# Side-chain swaps in a minibinder against flagellar FliJ

The target was the flagellar FliJ protein from Rhodospirillales.

Target sequence: MSAKGLKTLIRLSKWNVDEKQRVLVALQGREDQILAAIQQAEQSLIHEQQVAAQDAAGVGFAYAAFANAWLARREQLMQMLEQVRQEINRARDELAEAFNQLKTYEITQKERERRAQAEMDKKEQAFLDEVGLNIHRRKDKEEG

Starting binder sequence: SSEELDAAIDKLLERIIDPLVAEMTKKVKEAKKHGSEDEVPKVRAKLISEVLETFIKIASLFD

Backbone model:
Amino acid sequence: MSAKGLKTLIRLSKWNVDEKQRVLVALQGREDQILAAIQQAEQSLIHEQQVAAQDAAGVGFAYAAFANAWLARREQLMQMLEQVRQEINRARDELAEAFNQLKTYEITQKERERRAQAEMDKKEQAFLDEVGLNIHRRKDKEEG
Amino acid sequence: SSEELDAAIDKLLERIIDPLVAEMTKKVKEAKKHGSEDEVPKVRAKLISEVLETFIKIASLFD
């Protein structure tokens, strides 16, 4: 792959990592919303238990109807939570894969840059050696 | 020639990337118009994955 092709690949890979990170963050926000809904449902149950405990007339049938709806709602929320957690796991794996791919390309680029610098240093040293050789030859000729 | 290969890759990337970015922009606008902003991150991630895969395939044809 050409040097320009590798730079483009790195840029596209960085974009890919960024977008996969945004997917993960969005899913984590959805998980937080579901957890908040579960907490709110638990508080509603506590409140209805307090109301039922204060009613001397025995509204146990109304509490039973509430509790059945509450159980159905909690089950729905727990299923949503499991689904979003599975999506989070997949998104985390995809992000890790994208990040590893990017790192591979960046390592290749750094190795190419190290090689290019070493070749420039070698050429510079060869030039300086030629300058020194020519100075040494002039000095021998003048002294001898 | 390496310069001819680089130029061909650049032209191919422009022909592929620009339409895909335009498609992504269109799909994001449609998602916002219909109140489906929750799906925008997934749409963006899918499109860039397709761009990356296409680039890799095209680049391999010139190696």

Every structure and binding outcome described here was predicted by computation, and none was measured.

## Trial 1. Arg44 to Thr

Per the model, swapping binder Arg44 to Thr probably lowered affinity for the target by a wide margin. From the binder's second helix, Arg44 had lain against target Glu19 and formed a salt bridge with it, despite the like charge of target Arg22 nearby. The variant could not be placed reliably on FliJ, plausibly because short, neutral threonine cannot supply that bridge.

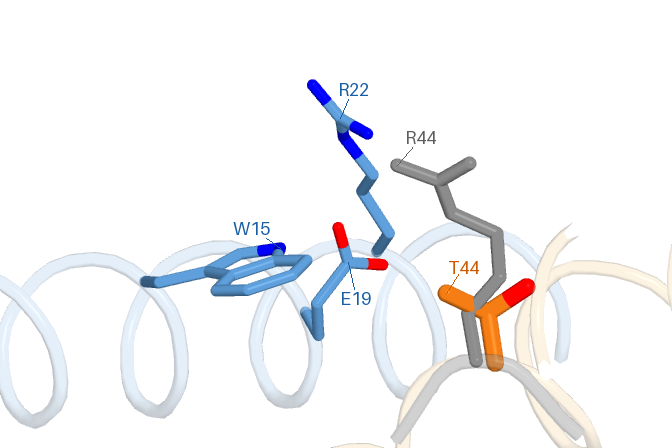
Binder Arg44 (gray) to Thr (orange), overlaid on the earlier pose, with target Trp15, Glu19 and Arg22 in blue. Here and below, any dashes link polar atoms that lie close in one sampled model; only those that persist from model to model count as bonds in the text.

## Trial 2. Ala45 to Tyr

The predicted effect of Ala45 to Tyr on this binder was a large loss of affinity. Ala45, in the second helix, had rested its methyl group against target Glu19. With tyrosine, no dependable complex emerged, suggesting that the helices approach too closely here to admit an aromatic ring.

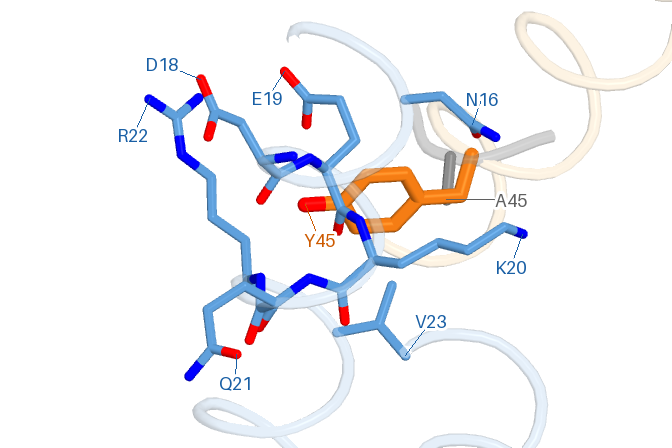
Binder Ala45 to Tyr, overlaid on the earlier pose, near target Asn16, Glu19, Lys20 and Val23.

## Trial 3. Asp6 to Asn

When Asp6 to Asn was put into the binder, predicted affinity held about level. Asp6, in the first helix, had hydrogen-bonded to Ser2 in the target's N-terminal loop. Asparagine stayed against that serine without the bond, while binder Pro41 lost contact with target Ala26. A polar residue of similar size apparently sufficed without the charge. The starting binder remained the best design so far.

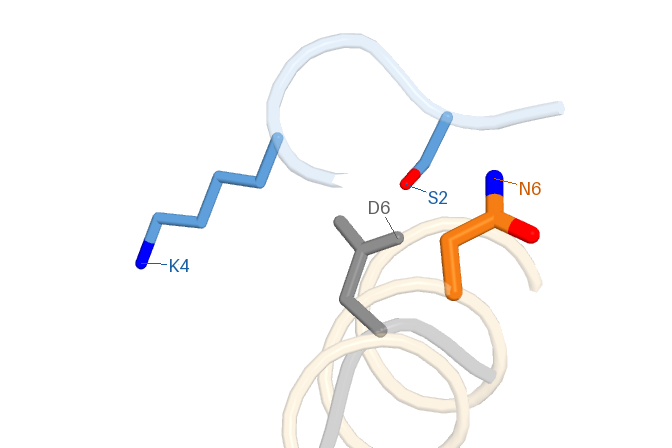
Binder Asp6 to Asn, with target Ser2 and Lys4.

## Trial 4. Asp6 to Leu

According to the model, binder Asp6 to Leu probably weakened binding severely. The hydrogen bond to target Ser2 was no longer possible, and the binder's position became uncertain. Since neutral asparagine had been tolerated, the likelier cause was the loss of polarity or the change in shape beside the target's polar loop.

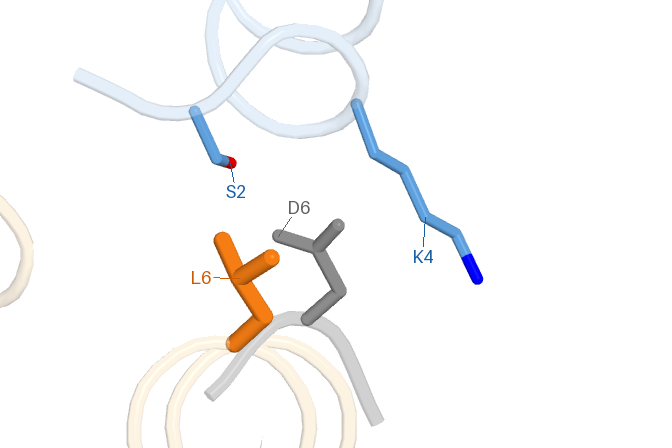
Binder Asp6 to Leu, with target Ser2 and Lys4.

## Trial 5. Ile17 to Ala

In this binder, Ile17 to Ala raised predicted affinity. Ile17, in the first helix, had leaned on target Leu12, whereas alanine only grazed target Thr8 and Arg11. Binder Ile9 and Leu13 now met target Lys4, and the backbone of binder Ala45 gained a hydrogen bond to target Lys20. Binder Asp10, Pro41 and Phe55 gave up packing against target Lys4, Ala26 and Gly5, respectively.

The smaller side chain may have let the first helix settle more favorably against the target. This variant became the best design so far.

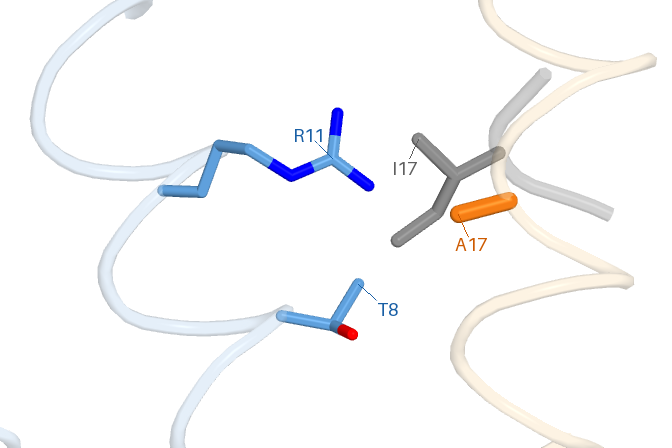
Binder Ile17 to Ala, with the old binder overlaid on the new pose, beside target Thr8 and Arg11.

## Trial 6. Arg44 to Val

With Arg44 to Val in the binder, computed affinity fell far below that of the best design so far. Arginine had supplied both packing and a salt bridge to target Glu19, and the valine variant had no convincing bound arrangement. Like threonine, valine is short, branched and uncharged, so it probably failed to replace the same interactions.

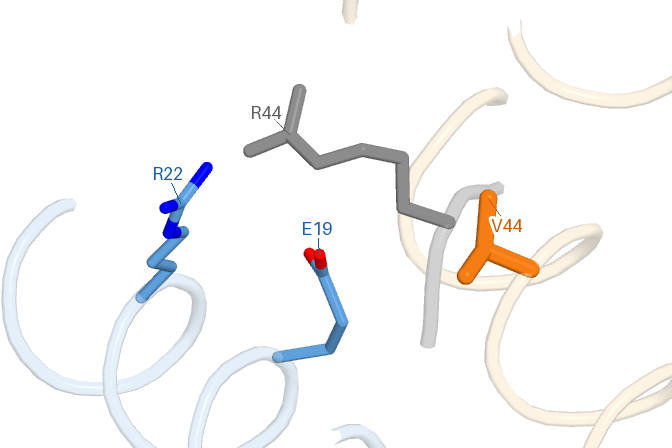
Binder Arg44 to Val, overlaid on the earlier pose, with target Glu19 and Arg22.

## Trial 7. Arg44 to Glu

Per the model, binder Arg44 to Glu probably cut affinity sharply. The salt bridge to target Glu19 could no longer form, and the docking was unresolved. Glutamate might in principle pair with target Arg22, but it would repel target Glu19. Together, the swaps here suggested a need for a long, positively charged side chain.

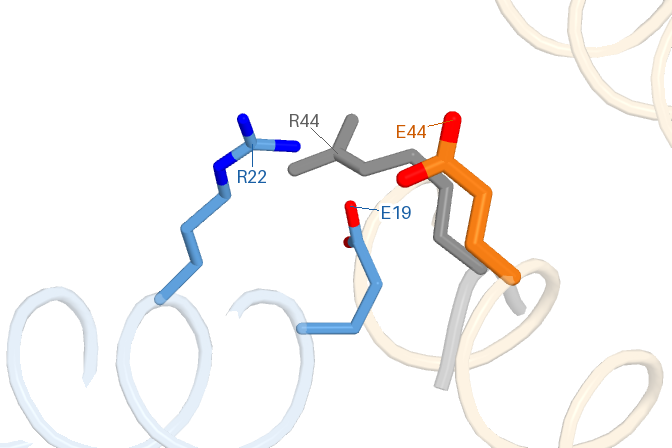
Binder Arg44 to Glu, with target Glu19 and Arg22.

## Trial 8. Ile48 to Phe

Ile48 to Phe left this binder's predicted affinity essentially unchanged. Ile48, in the second helix, had touched target Trp15, Asn16 and Glu19, and phenylalanine also reached target Leu12. Binder Pro41 regained target Ala26, but binder Met24 and Val51 parted from target Trp15 and Leu12, respectively, and binder Ala45 lost its backbone bond to target Lys20. Gains and losses apparently balanced, and the swap was not kept.

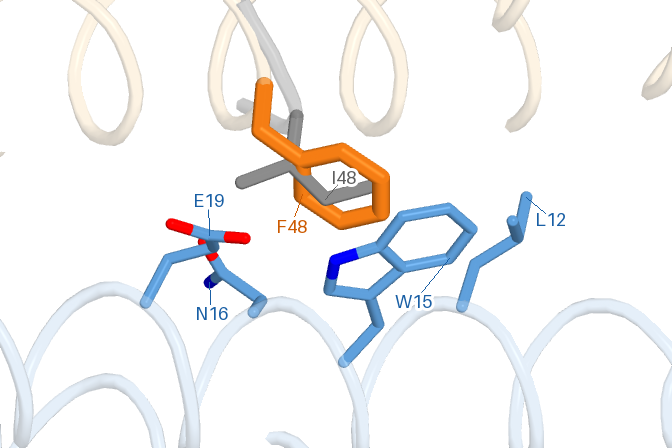
Binder Ile48 to Phe, with target Leu12, Trp15, Asn16 and Glu19.

## Trial 9. Leu52 to Phe and Ile56 to Lys

When Leu52 to Phe and Ile56 to Lys entered the binder together, predicted affinity fell steeply. These second-helix residues had covered target Leu12 and Leu9, respectively, and their replacement left no trustworthy binding mode. The ring may have crowded the interface, or lysine may have brought charge onto a hydrophobic patch. The paired swaps could not separate these possibilities.

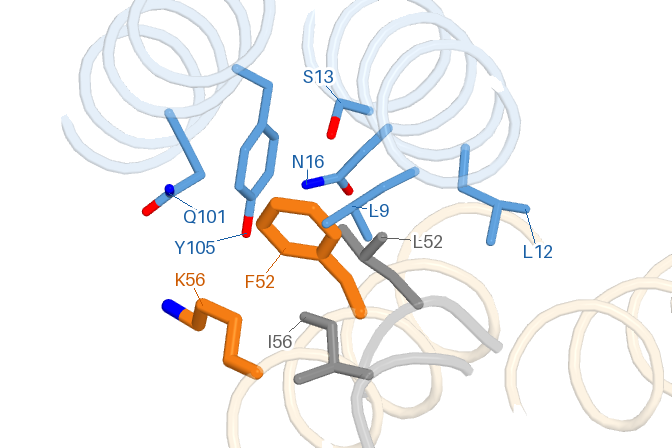
Binder Leu52 to Phe and Ile56 to Lys, near target Leu9, Leu12, Asn16 and Tyr105.

## Trial 10. Leu52 to Gln

The model indicated that binder Leu52 to Gln probably reduced affinity greatly. Leucine had made a hydrophobic contact with target Leu12, whereas the glutamine variant found no well-defined seat. Burying an amide is costly without suitable hydrogen-bond partners, which could explain the loss.

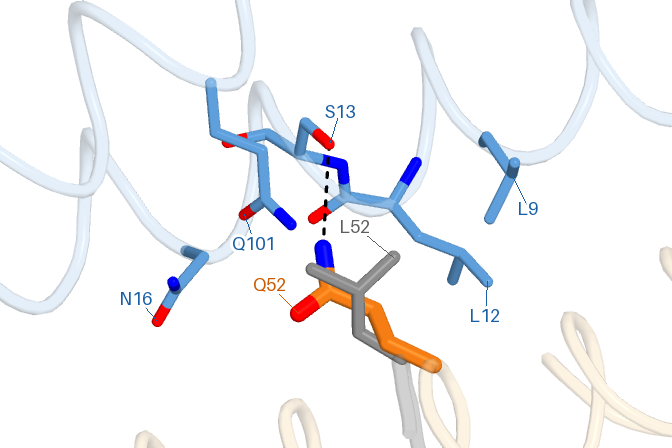
Binder Leu52 to Gln, near target Leu9, Leu12, Ser13 and Asn16.

## Trial 11. Asp63 to Thr

The computed effect of Asp63 to Thr on this binder was a large drop in affinity. Asp63, in the loop at the binder's C-terminus, had nestled against target Ser2 and hydrogen-bonded to it. Threonine merely brushed target Met1. Its hydroxyl apparently could not stand in for the carboxylate in holding the target's N-terminus.

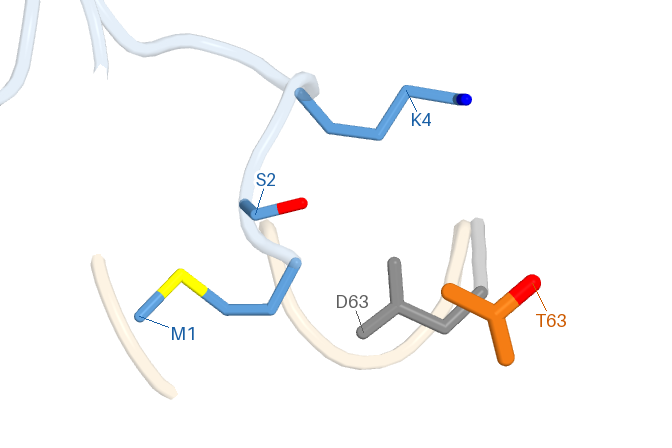
Binder Asp63 to Thr, with target Met1, Ser2 and Lys4.

## Trial 12. Val21 to Met

When Val21 to Met was introduced into the binder, predicted affinity rose. Val21, in the first helix, had contacted target Trp15. Methionine kept that contact and extended to target Leu12, so its longer, flexible side chain probably covered this hydrophobic surface more fully. The variant, carrying Ala17 and Met21, became the best design so far.

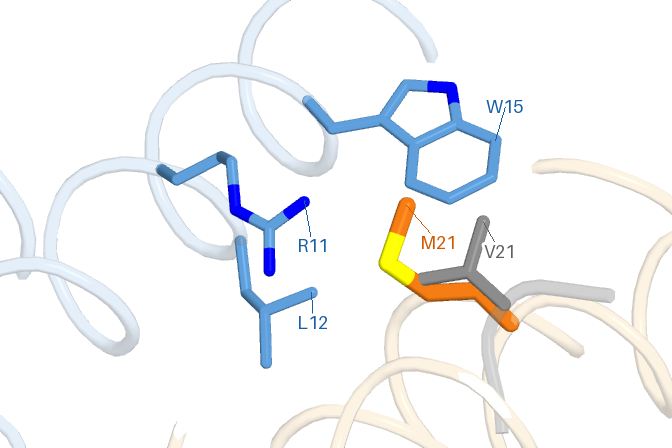
Binder Val21 to Met, with target Arg11, Leu12 and Trp15.

## Trial 13. Leu52 to Arg and Phe55 to Gly

Per the model, binder Leu52 to Arg with Phe55 to Gly probably lowered affinity drastically. Leu52 had adjoined target Leu12 and Asn16, while Phe55, a turn further along, had spanned target Thr8, Leu9 and Leu12. No credible complex was obtained. The added charge, the missing ring and glycine's tendency to loosen helices could each have contributed.

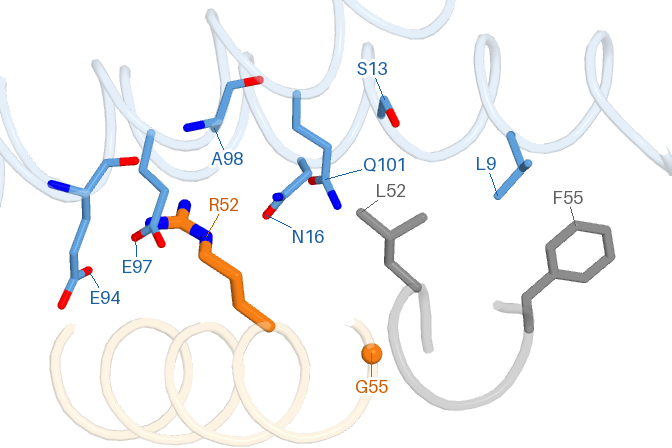
Binder Leu52 to Arg and Phe55 to Gly, overlaid on the earlier pose, near target Leu9, Ser13, Asn16 and Gln101.

## Trial 14. Asp63 to Glu

In this binder, Asp63 to Glu greatly lowered predicted affinity. Aspartate had hydrogen-bonded to target Ser2, which glutamate only skimmed, and the distant salt bridge between binder Lys42 and target Glu87 disappeared. Because the charge was conserved, aspartate's shorter reach seemed to matter, although the local contacts did not explain the distant loss.

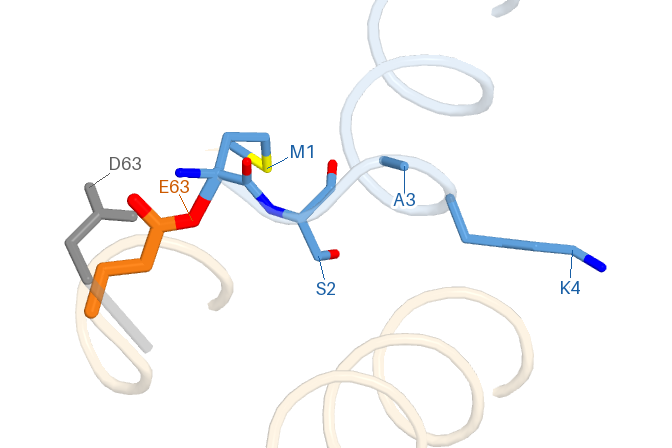
Binder Asp63 to Glu, with target Met1, Ser2, Ala3 and Lys4.

## Trial 15. Leu52 to Lys

Once Leu52 to Lys was placed in the binder, modelled affinity dropped sharply. Leucine had fitted against target Leu12 and Asn16, but with lysine the bound orientation was uncertain. The cost of burying a charge was a plausible cause, consistent with the other swaps here in suggesting a preference for a nonpolar residue of leucine's size.

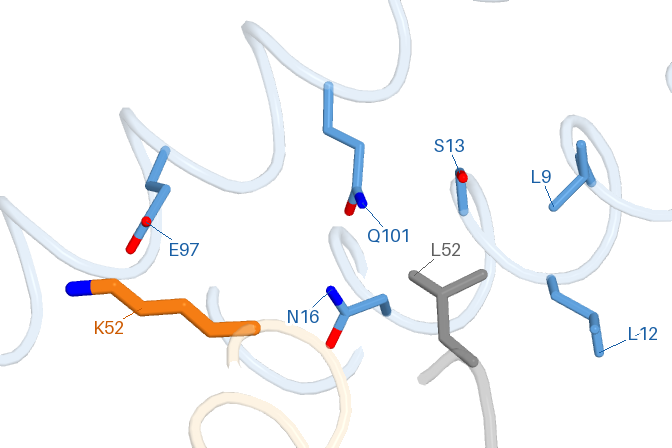
Binder Leu52 to Lys, overlaid on the earlier pose, near target Leu9, Leu12, Asn16 and Glu97.

## Trial 16. Thr25 to Glu and Ile48 to Met

According to the model, binder Thr25 to Glu with Ile48 to Met probably boosted affinity. Thr25, in the first helix, had made no lasting target contact, and glutamate scarcely reached target Trp15. Met48 kept isoleucine's contacts with target Trp15, Asn16 and Glu19 and added target Leu12. Binder Ala17 and Pro41 picked up target Leu12 and Ala26, respectively. Binder Met24 and Val51 withdrew from target Trp15 and Leu12, and binder Ala45 lost its backbone bond to target Lys20.

Flexible methionine may have fitted this surface well, but phenylalanine had made similar contacts without benefit, and neither new swap was tested alone. Both were kept.

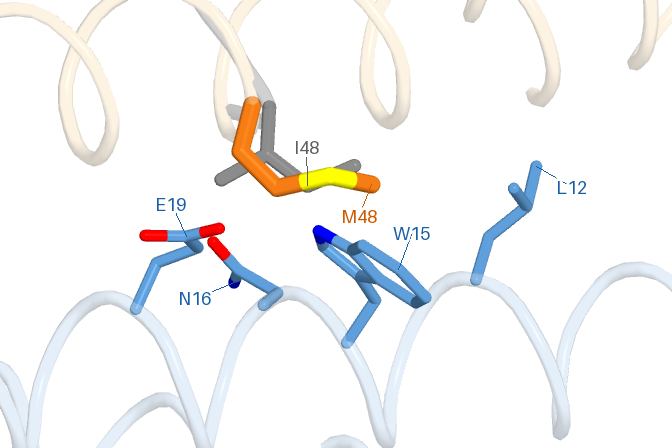
Binder Ile48 to Met, with target Leu12, Trp15, Asn16 and Glu19.

## The final design and what the predictions favored

The best design overall combined Ile17 to Ala, Val21 to Met, Thr25 to Glu and Ile48 to Met. It was predicted to bind far better than the starting binder, with a confidently modelled interface.

Final binder sequence: SSEELDAAIDKLLERIADPLMAEMEKKVKEAKKHGSEDEVPKVRAKLMSEVLETFIKIASLFD

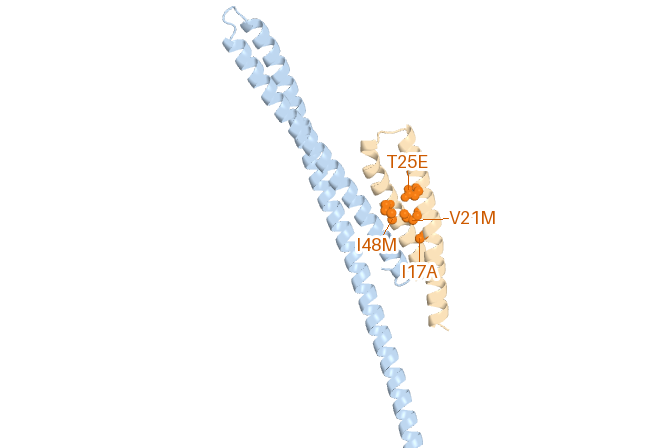
The final complex, with the target in pale blue, the binder in pale orange and side chains differing from the start as orange spheres.

The predictions favored nonpolar coverage of the target helix around Leu9, Leu12, Trp15 and Asn16, supplied by binder Met21, Met48, Leu52, Phe55 and Ile56. Size preferences were local: binder position 17 did better with small alanine, position 21 did better with longer methionine, and position 48 accepted several hydrophobic shapes.

Around this core, they favored binder Arg44 paired with target Glu19, a small residue at binder position 45, a polar one at position 6, and binder Asp63 bonded to target Ser2. The final model also linked binder Asp6, Lys42 and Ser49 to target Lys4, Glu87 and Lys20, respectively, although positions 42 and 49 were never varied.

The binder changes they disfavored were short or acidic residues at 44, a bulky ring at 45, leucine at 6, polar or charged residues at 52, and replacement of Asp63, even by glutamate.